# Antibody Fv variants against a PadR family transcriptional regulator

The starting design is an antibody Fv modelled against a largely helical face of a PadR family transcriptional regulator from Eubacteriales. All structures and binding effects described here are computed, and none has been tested by experiment.

Target sequence: MENSSPLTEALFYILLAVRTPNHGYGIIQDINEMTGGRVVLGPGTLYGAINSMLTKGWISLYSEDKESRKKKEYLLTKIGREIFEQEVNRLNELVENAKKMAEEKEMRKC

Starting design: VH: QVQLVQSGAEVKKPGASVKVSCKAFGYTFTSYFIHWVRQAPGQGLEWVGWINPDDGETNYAQKFQGRVTMTRDTSISTAYMELSRLRSDDTAVYYCARLNARKGGLDIWGQGTMVTVSS VL: DIQMTQSPSSVSASVGDRVTIACRASESIIDDLNWYQQRPGKAPQLLIYAASSLQSGVPSRFSGSGSGTDFTLTINSLQPEDFATYYCQQLLMLPLTFGGGTKLEIK

This is the structural model for those sequences.
Amino acid sequence: MENSSPLTEALFYILLAVRTPNHGYGIIQDINEMTGGRVVLGPGTLYGAINSMLTKGWISLYSEDKESRKKKEYLLTKIGREIFEQEVNRLNELVENAKKMAEEKEMRKC
Amino acid sequence: QVQLVQSGAEVKKPGASVKVSCKAFGYTFTSYFIHWVRQAPGQGLEWVGWINPDDGETNYAQKFQGRVTMTRDTSISTAYMELSRLRSDDTAVYYCARLNARKGGLDIWGQGTMVTVSS
Amino acid sequence: DIQMTQSPSSVSASVGDRVTIACRASESIIDDLNWYQQRPGKAPQLLIYAASSLQSGVPSRFSGSGSGTDFTLTINSLQPEDFATYYCQQLLMLPLTFGGGTKLEIK
């Protein structure tokens, strides 16, 4: 039986930001833009999360031209994509149940 | 039943190689990393490396780099660990274990394969 | 590499006792710490992951606590089947590293 504990919001947005190859400061910037400045990750927090995700196999190092000034880029793995999609499904279930409850309460008032 | 079943005990001479198999049952083999961990008699646990069965990517502890090769055959859901240039201090029980990436733990272990290296 | 230090290396206790085992990481591992139980002649089994989460099927007398560098496994009301060796293990970064083990023996 799989454990389906919620992702933290930070982990969710990191996985979203690395669906295509992305480097650490790019991840921070993308999350800031996607959330209108609400979610701001410090570099220390980001790289702690990245290390954990690499070790668990959620993301991988993406290799590019090794002759240039390298930035480490990270990319979502198949396992990481599955974890991300499970979380999206969990969130959709929560939203859908909340909508159903609101609709049922509205109908009772008629 | 979710399980990992390993090949039988091996007795080897110094300088030889050994290849241990680890067959997965009851789950999607390519969805979980396989880690290899060894335990010398009366000693603790030592990480050897991992393989991603989906693409065959590997990572080895530095101590084994150049002597260990991890492979898999997805058609029979089996991972392999081969250790070459064996020494007497490679005598150990070798375990394969599945990483549950969501939990961050090795949640299923094979029964272990004793590898004895003696002259 | 992150070194994991367990203490004590062994402990003698009686059925019904409460036992505490400590694990210290050489640098912060946040909560990426696992506990395994190994009975004599058997493979290790996952007990606790993410410092404090119980693996499916593990009795509630086992609990884990701690974060950062200092972690604790507690066994309340020891049972005969709990006499085994316990290992902590960090999963923050490769190489994965284990504590040296704590052997829990019957008094």

Numbering runs sequentially along each chain. Heavy-chain Arg102 lies against target Asn3, Leu7 and Ile83, hydrogen-bonds to the Ser5 backbone and pairs with Glu87. Heavy-chain Phe33 covers target Gly57 and Ile79, while heavy-chain Asp54 forms a salt bridge with target Lys78. CDR-L3 gathers around target Thr55, and light-chain Asp32 engages target Ser52 and Lys56. Each round modifies the current lead, the best design up to that point.

## The light-chain margins

Round 1 makes light-chain L96D, and predicted affinity decreases sharply. Leu96 only grazes target Thr55, yet the aspartate variant has no reliably modelled binding arrangement. A charge may be costly in this usually sheltered position between the variable domains.

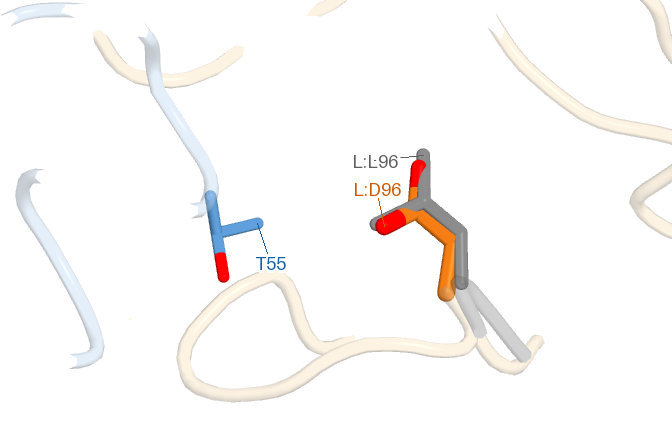
Light-chain L96D near target Thr55, with the old side chain in gray, the new one in orange and target residues in blue. These views use one predicted model apiece and draw its polar contacts as dashes; a bond that most other predictions lack is treated as absent in the text.

In round 2, light-chain Y49R is strongly disfavored by the calculation. This framework tyrosine has no consistent contact with the target, but with arginine the complex cannot be placed with confidence. Direct contacts do not explain the loss; the ring may support neighboring loops.

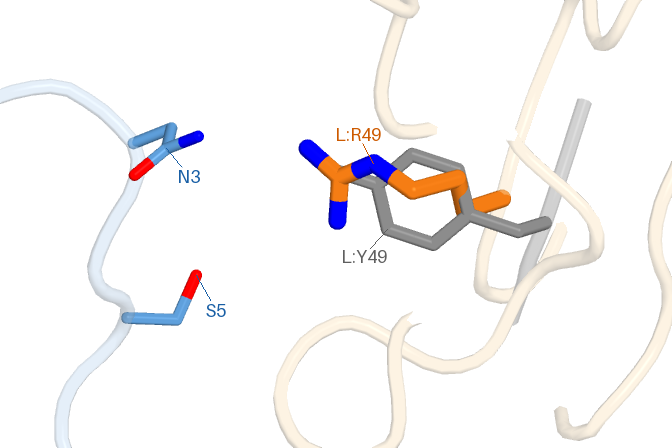
Light-chain Y49R with target Asn3 and Ser5.

## CDR-H1 and the CDR3 loops

Heavy-chain Y32N, in round 3, is predicted to strengthen binding and is carried forward. The tyrosine's hydrogen bond to target Glu2 disappears, and the smaller asparagine merely brushes target Ile79. That bond appears dispensable, though the contacts leave the gain unexplained.

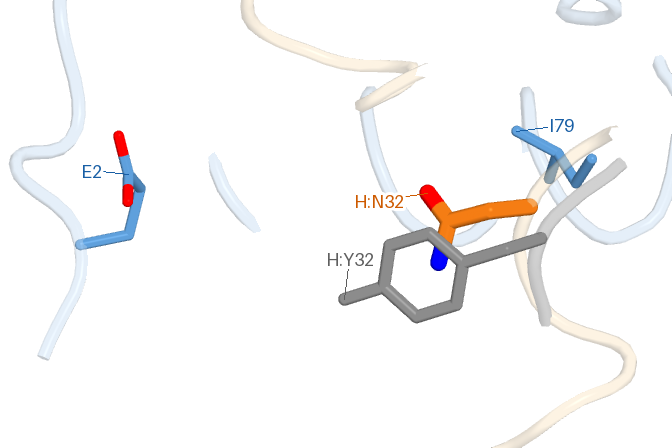
Heavy-chain Y32N with target Glu2 and Ile79.

Round 4 tries light-chain L92Y, which leaves predicted binding essentially unchanged and is not kept. Packing shifts from target Ser52 to Gly48, a hydrogen bond forms between the residue's backbone and that of Ser52, and the backbone bond to target Thr55 persists.

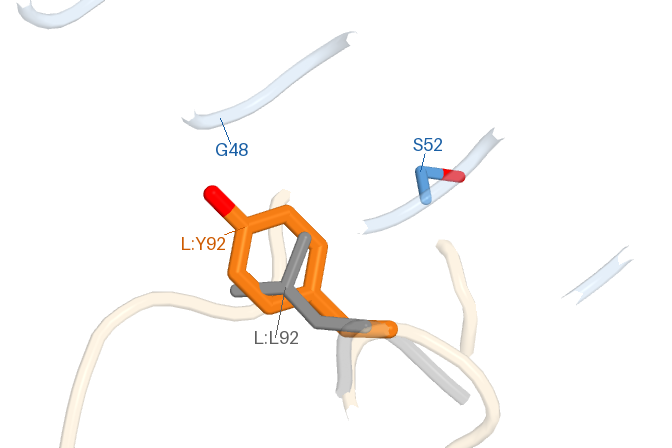
Light-chain L92Y with target Gly48 and Ser52.

With heavy-chain R102V in round 5, predicted binding is greatly reduced. In the current lead, arginine hydrogen-bonds to the backbone of target Ser5 and Pro6 while resting on Leu7 and Ile83. Valine has neither that reach nor side-chain donors, which may be why no dependable bound structure emerges.

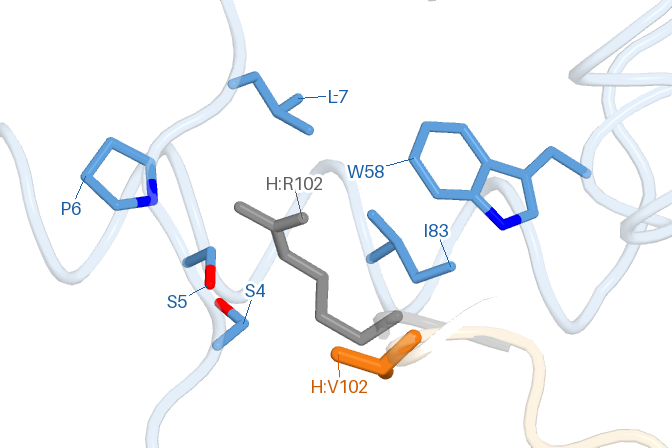
Heavy-chain R102V with target Ser5, Pro6, Leu7 and Ile83.

Light-chain M93Q, in round 6, has little effect on predicted affinity and is set aside. Both side chains only skim target Asn51 and Thr55. Elsewhere, light-chain Asp32 loses its salt bridge to target Lys56, and light-chain Leu92 its packing against target Ser52, without evident cost.

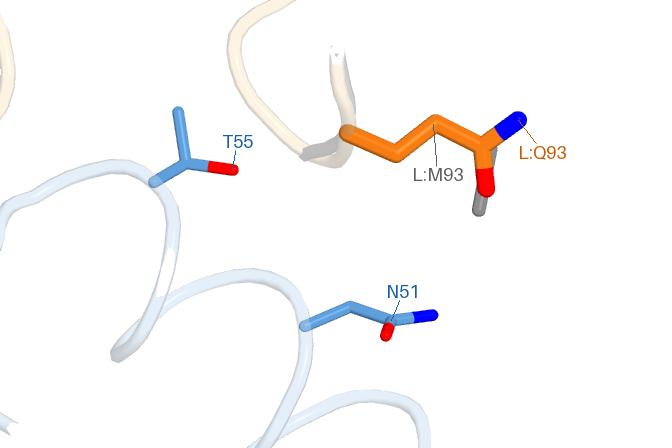
Light-chain M93Q with target Asn51 and Thr55.

Round 7 introduces heavy-chain F33L, and predicted affinity increases substantially, making this the current lead. Leucine keeps the ring's contacts with target Gly57 and Ile79 and adds Lys56. Heavy-chain Ala101 now meets target Ile83, and heavy-chain Arg102 meets target Trp58, suggesting that a smaller hydrophobic residue lets the heavy chain settle closer. In exchange, heavy-chain Asp54 goes from a salt bridge to simple packing with target Lys78, and the light chain gives up its Asp32 bond to target Ser52 and its Leu91 contact with target Thr55.

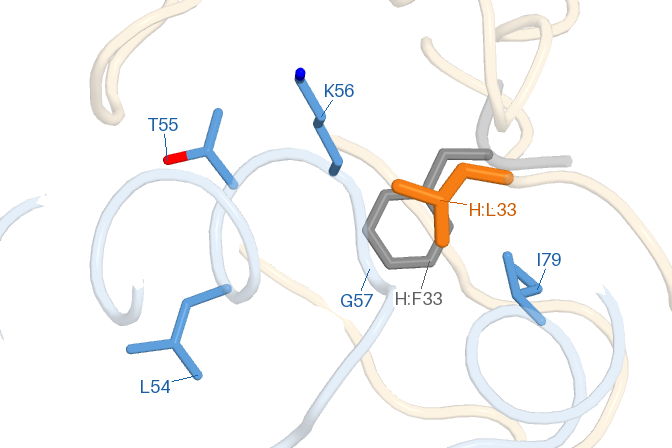
Heavy-chain F33L with target Lys56, Gly57 and Ile79.

In round 8, heavy-chain S31E is predicted to weaken binding. Serine hydrogen-bonds to target Glu82, whereas glutamate brings a second negative charge against it, so repulsion is a likely cause. Heavy-chain Arg102 also loses contact with target Trp58.

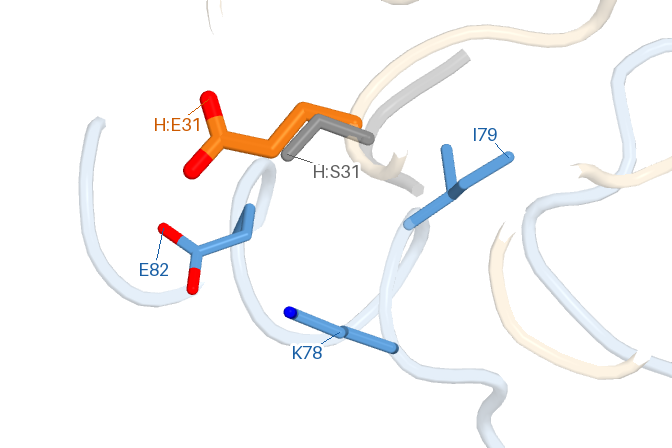
Heavy-chain S31E with target Lys78, Ile79 and Glu82.

Round 9 tests heavy-chain R102W, and predicted affinity decreases steeply. Tryptophan spreads over target Ser4, Ser5, Leu7, Ile83 and Glu87 and hydrogen-bonds to Gln86. However, arginine's bonds to target Ser4 and the Ser5 and Pro6 backbone are gone, as is the light-chain Asp32 salt bridge. Broad packing seems a poor substitute for well-placed polar bonds.

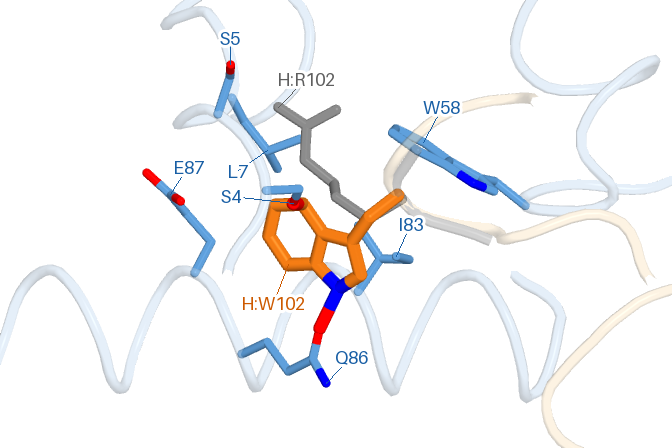
Heavy-chain R102W with target Ser4, Ser5, Leu7, Ile83 and Gln86.

Heavy-chain S31A + light-chain L94I, in round 10, is disfavored by the calculation. Alanine lacks the hydroxyl that bonds to target Glu82, and isoleucine sits more loosely on target Thr55 than leucine does. Other light-chain contacts with target Ser52 and Thr55 appear, while polar links to target Lys78 and Lys56 drop out. Either substitution could be responsible.

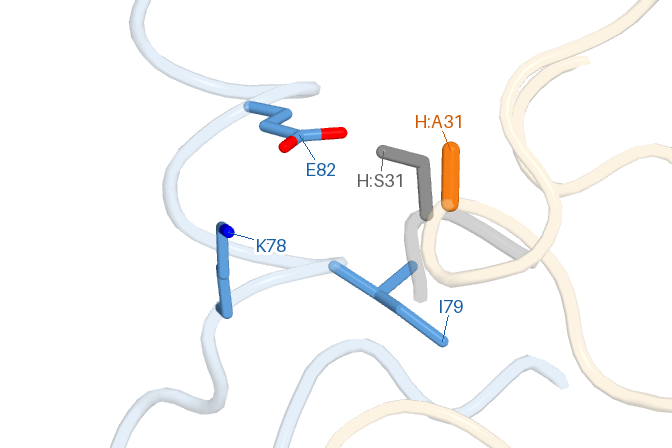
Heavy-chain S31A with target Lys78, Ile79 and Glu82.

Round 11 makes light-chain L92H; predicted binding is about the same, so leucine stays. Histidine retains the backbone bond to target Thr55 and, like tyrosine, adds one to the target Ser52 backbone. That extra bond appears insufficient by itself to help.

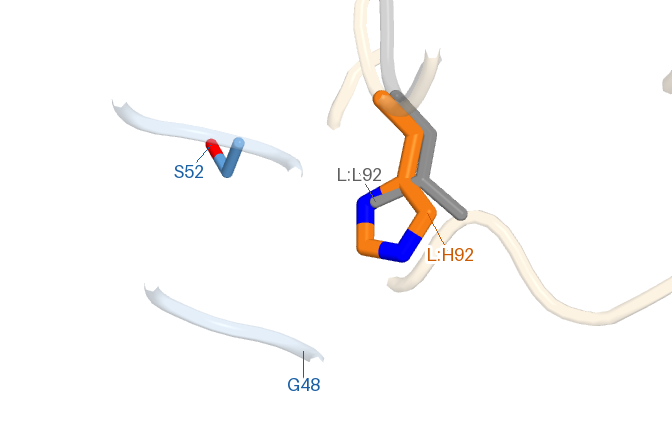
Light-chain L92H with target Gly48 and Ser52.

## CDR-H2 and CDR-H3

Round 12 combines heavy-chain N52Y + R102D, and predicted binding is severely reduced. Tyrosine rests on target Ile79, which asparagine scarcely reaches. Aspartate still touches target Ser4 and Ile83 but loses arginine's hydrogen bonds, and CDR-H1 loses its bonds to target Lys78 and Glu82. Earlier replacements of Arg102 make the charge reversal a plausible cause, although this pair does not isolate it.

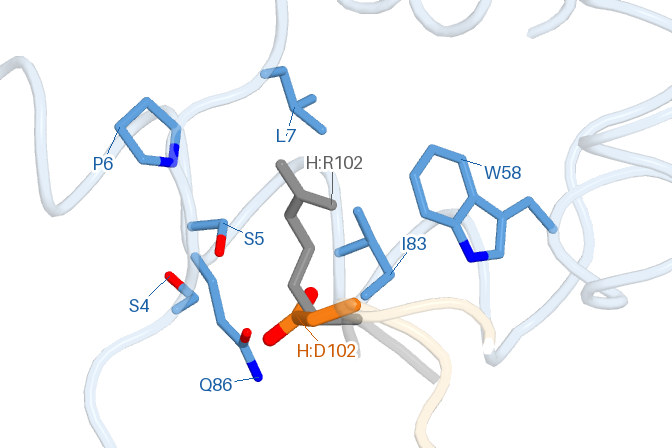
Heavy-chain R102D with target Ser4, Ser5, Pro6 and Ile83.

Heavy-chain E57I, in round 13, is neutral in the calculation and is not retained. Acidic and hydrophobic side chains alike make only glancing contact with target Ser60, consistent with a peripheral position.

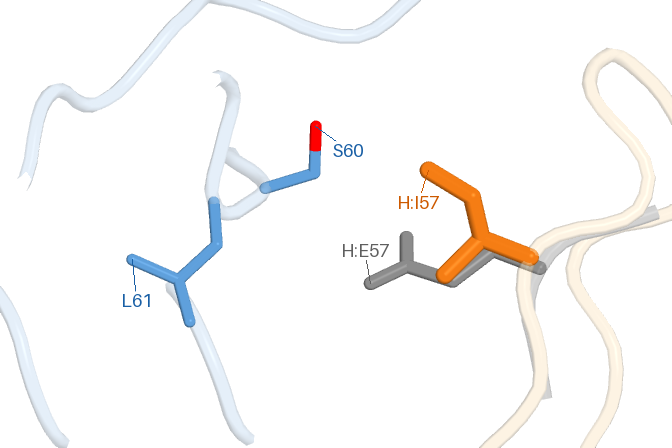
Heavy-chain E57I with target Ser60 and Leu61.

## The light-chain loops and their surroundings

In round 14, light-chain L92Y + L96V increases predicted affinity and becomes the current lead. Tyrosine lies across both target Gly48 and Ser52, with backbone bonds to Ser52 and Thr55. Valine, like leucine, hardly contacts target Thr55. Heavy-chain Trp50 gains a bond to the target Thr55 backbone and packing against Gly57, and light-chain Asp32 regains its bond to target Ser52. L92Y alone is neutral on an earlier lead and L96V is not tested alone, so the gain belongs to the pair.

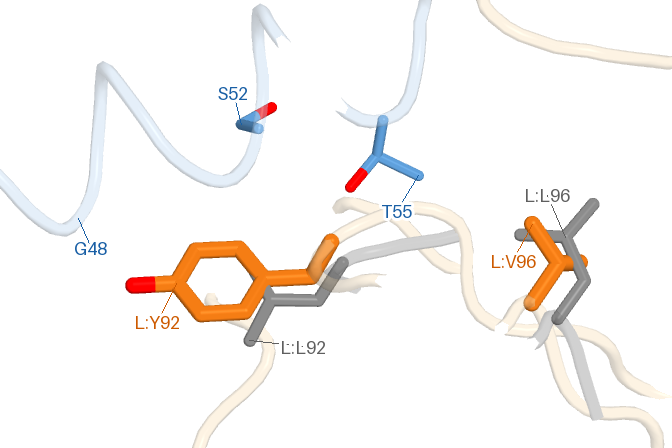
Light-chain L92Y + L96V with target Gly48, Ser52 and Thr55.

Round 15, light-chain S56Y + Y92F, leaves predicted binding effectively unchanged, and neither substitution is kept. Position 56 makes no lasting target contact with either residue. Phenylalanine preserves the backbone bonds and the target Gly48 contact but not the Ser52 packing, while light-chain Met93 picks up target Tyr47. The tyrosine hydroxyl at position 92 seems unnecessary.

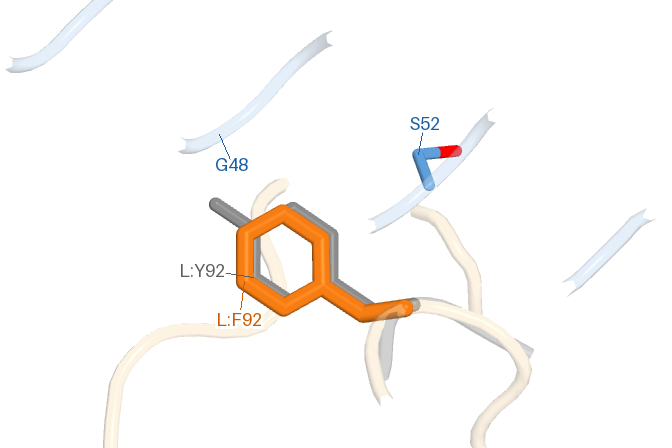
Light-chain Y92F with target Gly48 and Ser52.

With light-chain L91N in round 16, predicted affinity holds about level and the current lead stands. Packing against target Thr55 gives way to a backbone hydrogen bond with target Lys56, apparently an even trade.

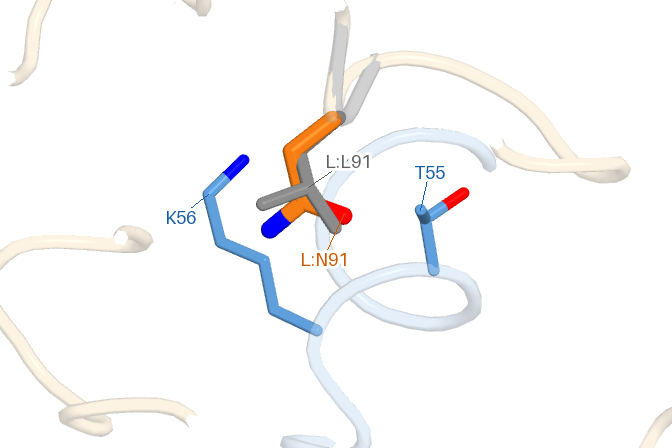
Light-chain L91N with target Thr55 and Lys56.

Heavy-chain T30Y + light-chain D32Y, in round 17, is predicted to weaken binding greatly. Threonine's hydrogen bond to target Lys78 becomes plain packing. Aspartate's bond to target Ser52 and salt bridge with Lys56 are replaced by a ring lying on Ser52, and heavy-chain Trp50 and Arg102 also lose some packing. Exchanging small polar partners for bulky rings probably hurts, but the two effects cannot be separated.

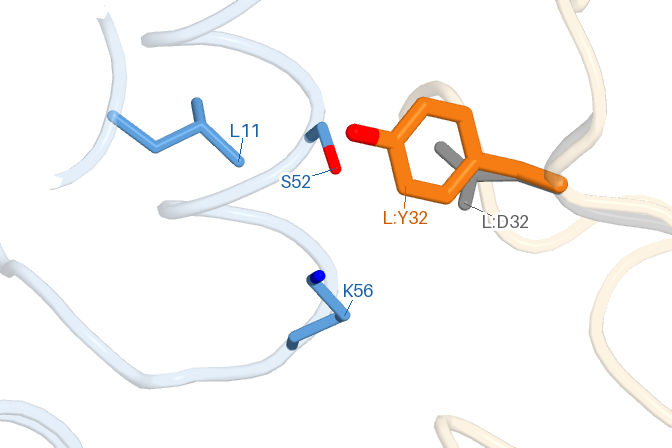
Light-chain D32Y with target Leu11, Ser52 and Lys56.

Round 18 tries light-chain S56T, which makes no appreciable difference to predicted binding and is not adopted. Serine has no stable target contact, and threonine only just reaches target Glu2.

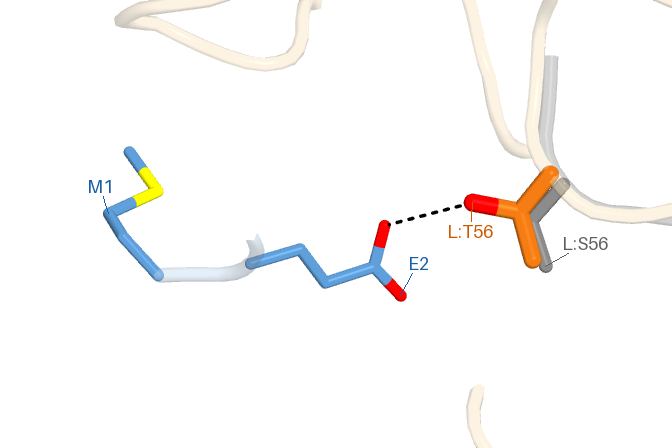
Light-chain S56T with target Met1 and Glu2.

## The whole interface

The best design is the round 14 variant, carrying heavy-chain Y32N + F33L and light-chain L92Y + L96V. Its predicted binding is much improved over the start, and its interface is modelled with confidence.

Final design: VH: QVQLVQSGAEVKKPGASVKVSCKAFGYTFTSNLIHWVRQAPGQGLEWVGWINPDDGETNYAQKFQGRVTMTRDTSISTAYMELSRLRSDDTAVYYCARLNARKGGLDIWGQGTMVTVSS VL: DIQMTQSPSSVSASVGDRVTIACRASESIIDDLNWYQQRPGKAPQLLIYAASSLQSGVPSRFSGSGSGTDFTLTINSLQPEDFATYYCQQLYMLPVTFGGGTKLEIK

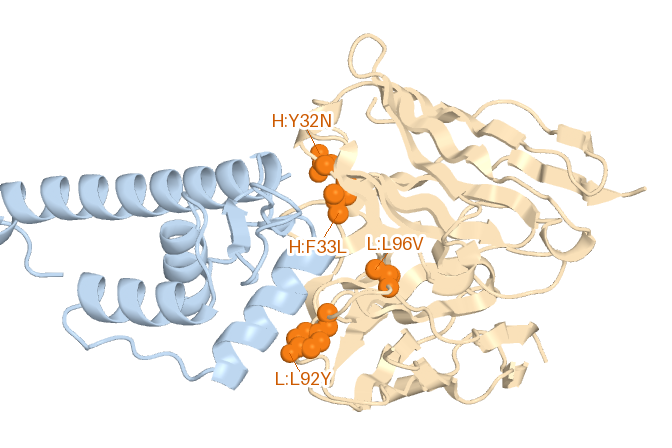
The final complex, with the target in pale blue, the binder in pale orange and side chains that differ from the start as orange spheres.

On the heavy chain, the predictions favor arginine at position 102, long enough to lie across target Leu7, Trp58 and Ile83 while bonding to the Ser5 and Pro6 backbone. They prefer leucine to phenylalanine at position 33, over target Lys56, Gly57 and Ile79, and asparagine to tyrosine at 32. Small hydroxyl side chains at 30 and 31 suit target Lys78 and Glu82.

On the light chain, they favor aspartate at 32 facing target Ser52 and Lys56, CDR-L3 backbone bonds to target Thr55, and an aromatic residue at 92 together with valine at 96. Light-chain positions 56, 91 and 93 and heavy-chain position 57 tolerate the alternatives tried.

The calculations argue against replacing heavy-chain Arg102, placing an acid beside target Glu82, or putting tyrosines at heavy-chain 30 and light-chain 32 together. They also disfavor aspartate at light-chain 96 and arginine at light-chain 49, even though the original residues there have little or no contact with the target.